# Substitutions in an antibody Fv against a tRNA methyltransferase

The target is tRNA (cytidine(34)-2'-O)-methyltransferase from Francisella tularensis.

Target sequence: FEVKQLRRAGLEFHEFEDHKIYKNFAEFYQQNKDKQIWACTTKAKQYYHQVEFSCDDILLFGPETRGLPADVLELLKQTQLKIPMHKNSCSLNLSNSVAVILYGALNNIGFEKLGLL

Starting Fv, with heavy (HC) and light (LC) chains each numbered sequentially: VH: EVQLQQSGAELARPGASVKLSCKASGYNFANSSIQWVKQRPGQGLEWIGAIIPVAGYTRYIQNFKGKATLTADKSSSTAYMQLSSLASEDSAVYYCARVDLDAEPQSMDYWGQGTSVTVSS VL: DIVMTQSPASLSMAIGEKVTIRCITSTDIDRGLNWYQQKPGEPPKLLISEFGVLQPGVPSRFSSSGYGTDFVFTIENMLSEDVADYYCLQSYEAPFTFGGGTKLEIK

Predicted starting complex, target first:
Amino acid sequence: FEVKQLRRAGLEFHEFEDHKIYKNFAEFYQQNKDKQIWACTTKAKQYYHQVEFSCDDILLFGPETRGLPADVLELLKQTQLKIPMHKNSCSLNLSNSVAVILYGALNNIGFEKLGLL
Amino acid sequence: EVQLQQSGAELARPGASVKLSCKASGYNFANSSIQWVKQRPGQGLEWIGAIIPVAGYTRYIQNFKGKATLTADKSSSTAYMQLSSLASEDSAVYYCARVDLDAEPQSMDYWGQGTSVTVSS
Amino acid sequence: DIVMTQSPASLSMAIGEKVTIRCITSTDIDRGLNWYQQKPGEPPKLLISEFGVLQPGVPSRFSSSGYGTDFVFTIENMLSEDVADYYCLQSYEAPFTFGGGTKLEIK
Repeated sequence: FEVKQLRRAGLEFHEFEDHKIYKNFAEFYQQNKDKQIWACTTKAKQYYHQVEFSCDDILLFGPETRGLPADVLELLKQTQLKIPMHKNSCSLNLSNSVAVILYGALNNIGFEKLGLL
Repeated sequence: EVQLQQSGAELARPGASVKLSCKASGYNFANSSIQWVKQRPGQGLEWIGAIIPVAGYTRYIQNFKGKATLTADKSSSTAYMQLSSLASEDSAVYYCARVDLDAEPQSMDYWGQGTSVTVSS
Repeated sequence: DIVMTQSPASLSMAIGEKVTIRCITSTDIDRGLNWYQQKPGEPPKLLISEFGVLQPGVPSRFSSSGYGTDFVFTIENMLSEDVADYYCLQSYEAPFTFGGGTKLEIK
């Protein structure tokens, strides 16, 4: 599973690192269950701009082709997010979806507070 | 080798409760969900609910809320389903099935042999 | 809950013929449909998972197609060993739901 974590960097923003690798979902969940985990999926009923984010929150994304598994989505059913899209728009690819939601979360936390302005 | 070994047949009276077990082996039980399915004689399959042991999370279909209670013991790799207030319509074979949380795609890929529950009227 | 309408309820086919079973869903489930085979006295066996993925050891004469609300299960060149009950299952959104089943027999 690929995991993205939001970070707070005093006066500088630090990019989320992709080097955190877990053996399996159970290991990821056990190590991170005390953090807010947001499942990012087109199946969500709420949009990323409608929620409040914190620096230690986790954004969880599935593979490009299949997305997140149903049991994982069921476990996280109260904390799912999607991107608002025009009905005629094509789906965003995974990397663009990550960037949109990540910067939406950073904006919600506050760009000035994070030293990005 | 993945295996799910279910407990033996149950004979119960109306109004009683039974607790069925499903012992998993050959895989990481904590990294799975255990799902339960009912099949009455000569009838189709009916999904009851699921438990995700790592989180202690349960979900039930509406018809089984209050009827079925799912639990799991990670230390023994065993899932349980308790059926309460038994009635004749609860007479069926009950299956447990595994979903691997990391499989792509996910599915109920391994099933137990089933436990027959008979409620005498 | 997502309602699954599976048809036909029963089907008699000669060996070598093409078997077609349909599953229609009440809401769009993308490709979240699975197909199970069940022989008498046995638990269900997964043949085809979500996204039409054929399971290991399942012959290539089995296939699934479809997207959204309309799915088709196909057996090319039916064999006597294919006599069983068949079920679709949506695993797109809990609670998961089965179709009513199809009894497949030799003509």

Every structure and binding outcome here is a computed prediction, not a measurement.

## HC L101F/P105H and LC D30S

In CDR-H3, HC L101 rests against target F25 and D71, and HC P105 against target R66. LC D30 makes no lasting contact.

Together, the substitutions are predicted to strengthen binding, and this variant becomes the current lead. HC F101 additionally reaches target P69 and V72, while HC H105 and LC S30 stay off the target. The larger ring may fill a mostly nonpolar patch better, but the gain belongs to the set.

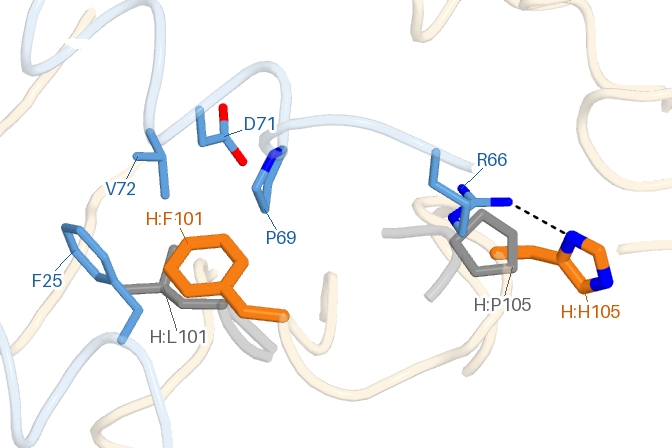
HC L101F/P105H near target F25, R66, P69, D71 and V72, with old side chains gray, new ones orange and target residues blue. Each close-up shows one of several predicted models, with close polar atoms joined by dashes; the discussion ignores those that don't recur across predictions.

## HC V54F/F101L

HC V54, in CDR-H2, touches target F25, A26, Y29 and Q30. HC F101 lies on the patch around target F25 and V72.

This pair is predicted to bind worse and is dropped. HC F54 adds contact with target L75 and a backbone hydrogen bond to Q30, but HC L101 keeps only target D71. The bulky ring may sit awkwardly against the helix, or the smaller leucine may leave a gap.

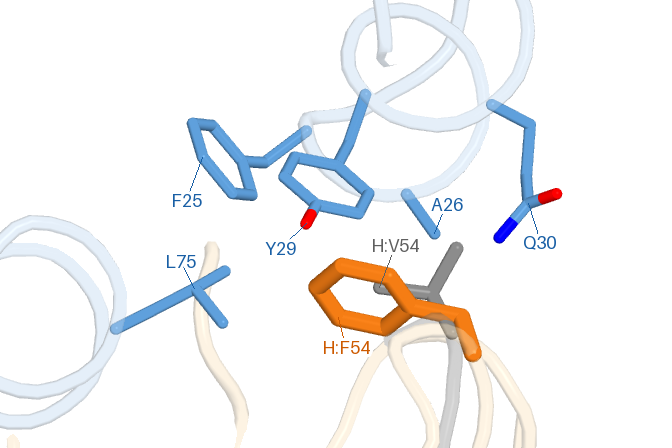
HC V54F beside target F25, A26, Y29, Q30 and L75.

## HC P53V/F101L

HC P53 has no regular target partner, and the HC F101 ring is again exchanged for leucine.

Predicted binding is about the same, so the lead stays. HC V53 remains out of contact, and HC L101 touches target F25 and D71. Leucine appears acceptable here, which makes HC V54F the likelier cause of the previous setback.

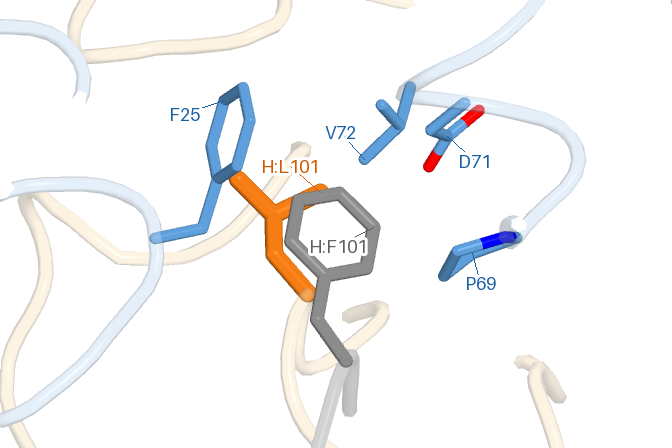
HC F101L with target F25, P69, D71 and V72.

## HC Y57L and LC Y92N

HC Y57 lies along target E74 and L75, hydrogen bonding to E74. In CDR-L3, LC Y92 leans on target K43 and binds it through a backbone hydrogen bond.

The changes are predicted to weaken binding, and neither is kept. HC L57 retains the packing but has no hydroxyl for target E74. LC N92 keeps the backbone bond and trades its packing against target K43 for another hydrogen bond. Losing either tyrosine could be responsible.

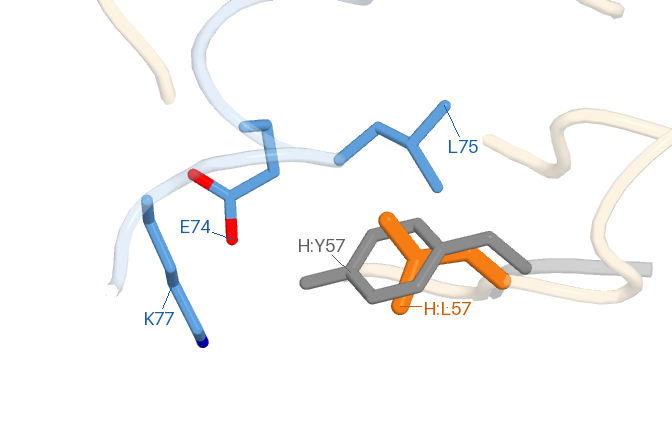
HC Y57L next to target E74, L75 and K77.

## HC H105P and LC S91T

HC H105 is clear of the target, and LC S91 only grazes target A70.

No real shift in binding is predicted, and the lead holds. HC P105 brushes target R66, and LC T91 is as marginal as the serine. Both probably sit too far out to matter much.

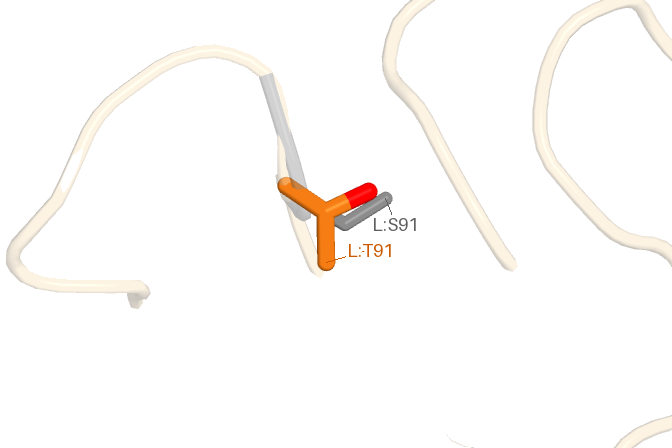
LC S91T, with no target residue near enough to draw.

## HC H105F and LC F96V

HC H105 again starts without a partner, while LC F96, in CDR-L3, presses against target A70.

The variant is predicted to bind about as well as the lead and is set aside. HC F105 skims target R66, and LC V96 no longer reaches the target. The ring at LC 96 therefore seems to contribute little.

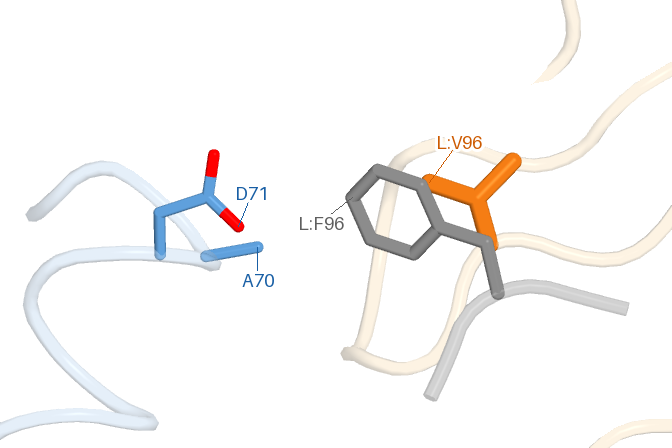
LC F96V near target A70 and D71.

## HC V99I/H105P

HC V99 is just within reach of target D71, and HC H105 is outside the interface.

Predicted binding is essentially unchanged, as is the lead. HC I99 still only grazes target D71, and HC P105 brushes target R66. An extra carbon presumably offers little to a charged aspartate.

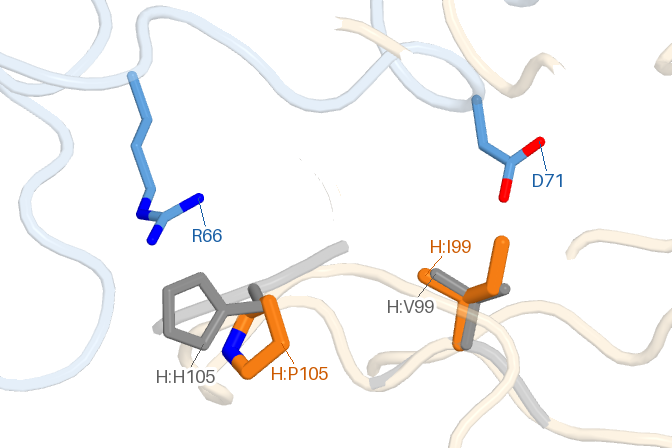
HC V99I/H105P with target R66 and D71.

## HC F101L/H105P/Q106T

HC F101 and HC Q106 both touch target P69, with the ring also covering F25, D71 and V72. HC H105 is unengaged.

These substitutions are predicted to leave binding much as it was and are not adopted. HC L101 and HC P105 regain their starting contacts, and HC T106 still meets target P69. Undoing both heavy-chain changes from the first trial costs nothing evident here, so the contacts leave that earlier gain unexplained.

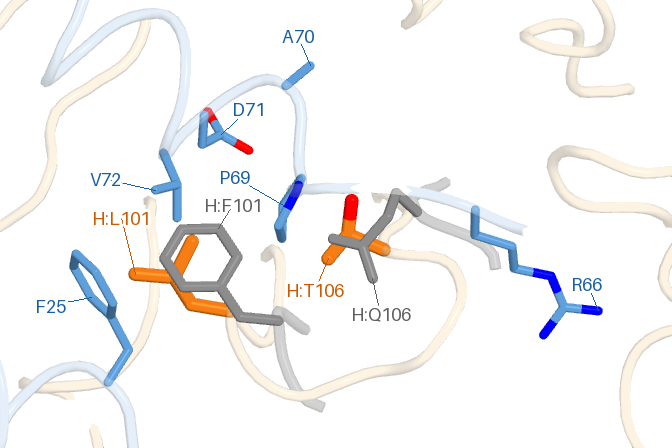
HC F101L/Q106T among target F25, R66, P69, A70, D71 and V72.

## HC Y57S/F101Y and LC F51I

HC Y57 engages target E74 and L75, HC F101 covers its usual patch, and LC F51 has no persistent contact in the current lead.

The combination is predicted to impair binding and is discarded. HC S57 loses target E74 and scarcely reaches L75. HC Y101 keeps the ring's contacts and adds a hydrogen bond to target D71, while LC I51 stays away. Both variants lacking HC Y57 fare worse, suggesting that its ring and hydroxyl matter, though neither isolates it.

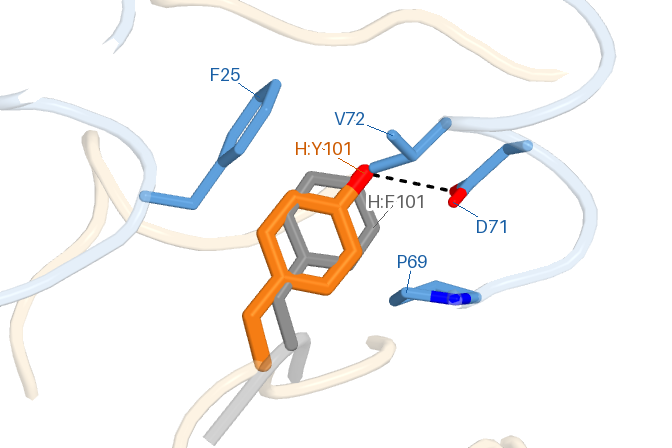
HC F101Y against target F25, P69, D71 and V72.

## HC S33F/I52L

HC S33, in CDR-H1, hydrogen bonds to target D71. HC I52, in CDR-H2, sits against target D71 and L75.

This variant is predicted to bind far worse and is rejected. It has no reliably modelled binding position, so new contacts cannot be assigned. Phenylalanine cannot make the serine's hydrogen bond and probably crowds the aspartate, although the differently branched leucine may also contribute.

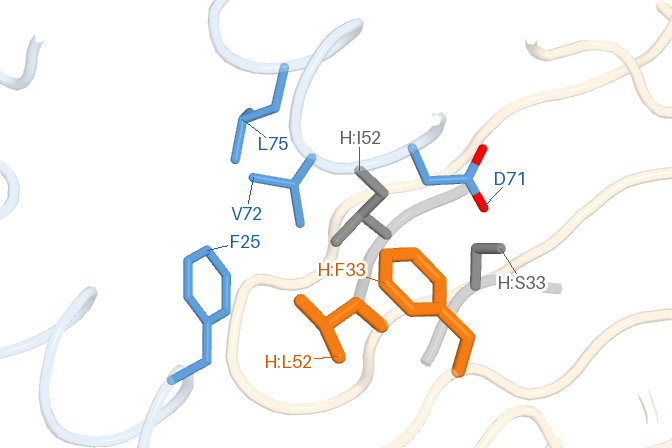
HC S33F/I52L with target F25, D71, V72 and L75.

## HC S107G and LC A94L

HC S107 makes no sustained contact, and LC A94, in CDR-L3, touches target E74.

The pair is predicted to improve binding and becomes the current lead. LC L94 spans target A70, D71 and E74, plausibly filling space that alanine leaves along the helix. HC G107 stays off the target but might let CDR-H3 settle differently, as HC D102 gains a salt bridge to target R8. Either substitution could account for the gain.

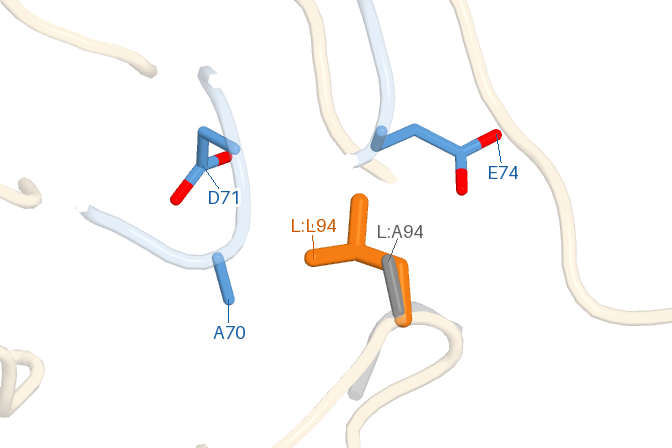
LC A94L alongside target A70, D71 and E74.

## HC N28D and LC G32L

HC N28, in CDR-H1, grazes target N24. LC G32 has no stable contact.

Binding is predicted to stay about level, and the lead is retained. HC D28 forms a salt bridge with target K23 and a hydrogen bond to N24, while LC L32 meets target R66. Losses elsewhere may offset these additions: HC F101 leaves target V72, and the salt bridge to target R8 disappears.

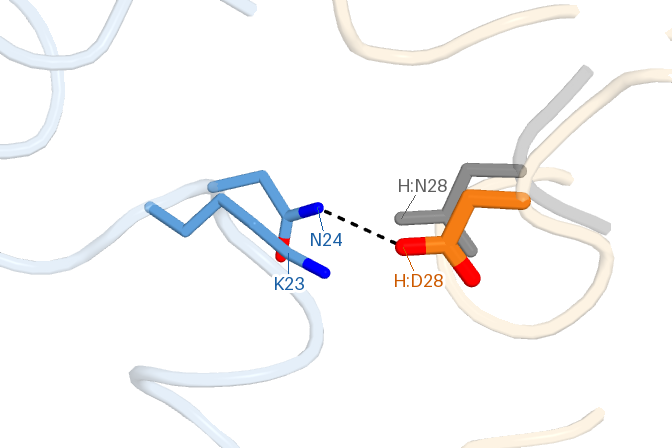
HC N28D near target K23 and N24.

## HC N28H/I52K

HC N28 lightly contacts target N24, and HC I52 rests on target D71.

The substitutions are predicted to weaken binding sharply and are dropped. The model cannot place this variant with confidence. Lysine might seem a natural partner for an aspartate, but a long, charged side chain may not fit where isoleucine sits. An effect from HC H28 cannot be excluded.

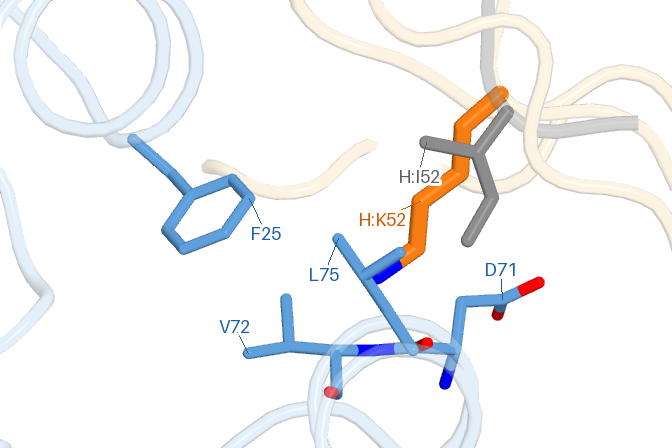
HC I52K, overlaid on the earlier design's pose, with target F25, D71, V72 and L75.

## HC N28D and LC F96R

HC N28 sits at the edge of target N24, and LC F96 lies against target A70.

Here the design is predicted to bind better, and it becomes the current lead. HC D28 hydrogen bonds to target N24, and LC R96 forms a salt bridge with target D71. Since HC N28D brought no net gain with a different partner, the arginine is the likelier contributor. It replaces an apparently dispensable ring with a complementary charge.

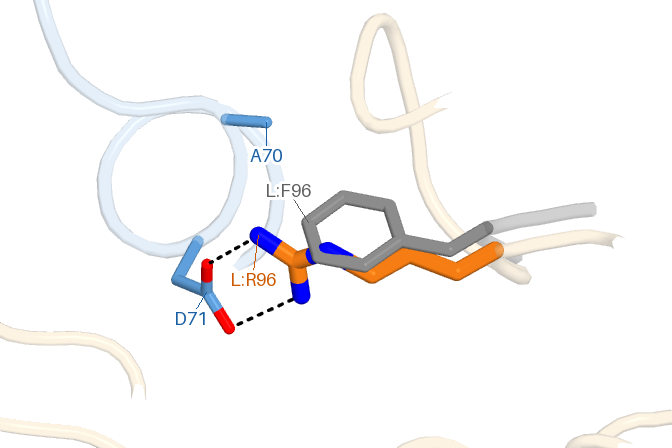
LC F96R beside target A70 and D71.

## HC S33G/I52N

HC S33 and HC I52 both contact target D71, the serine through a hydrogen bond.

The pair is predicted to impair binding severely, so the lead stands. HC G33 loses the aspartate, and HC N52 only brushes target D71 and L75. All variants replacing HC I52 fare far worse, suggesting that its branched, nonpolar shape matters, though each carries a second substitution.

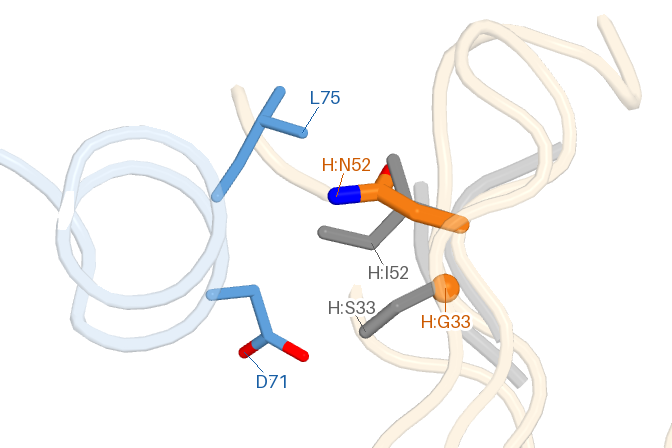
HC S33G/I52N with target D71 and L75.

## What this target wants from a binder

The best design carries HC N28D/L101F/P105H/S107G and LC D30S/A94L/F96R. It has a confidently modelled interface and is predicted to bind far better than the starting Fv.

Final sequence: VH: EVQLQQSGAELARPGASVKLSCKASGYDFANSSIQWVKQRPGQGLEWIGAIIPVAGYTRYIQNFKGKATLTADKSSSTAYMQLSSLASEDSAVYYCARVDFDAEHQGMDYWGQGTSVTVSS VL: DIVMTQSPASLSMAIGEKVTIRCITSTDISRGLNWYQQKPGEPPKLLISEFGVLQPGVPSRFSSSGYGTDFVFTIENMLSEDVADYYCLQSYELPRTFGGGTKLEIK

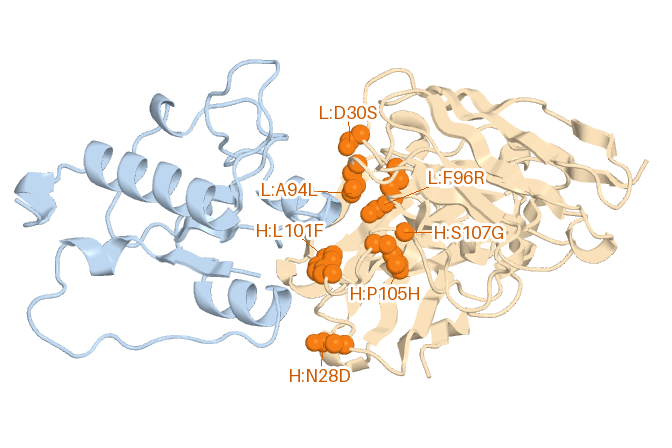
The whole final complex, with the target pale blue, the binder pale orange and side chains that differ from the start as orange spheres.

The predictions favor a binder built around target D71 and its helix. The aspartate takes hydrogen bonds from the small HC S33 and from HC Q35, a salt bridge from LC R96, and close packing from HC I52. Further along, the favored partners are leucine at LC 94 and tyrosine at HC 57, with HC R59 balancing the charge of target E74.

Around target F25, A26 and Y29, the predictions favor a compact valine at HC 54 and a sizeable nonpolar residue, phenylalanine or leucine, at HC 101. HC N31 hydrogen bonds to the target backbone here, while HC D28 and LC Y92 hold target N24 and K43 at the edges. HC 105 appears tolerant.

The changes to avoid, according to the predictions, are replacing HC S33 or HC I52, removing the tyrosine at HC 57, and adding bulk at HC 54, although each was tried only alongside other substitutions.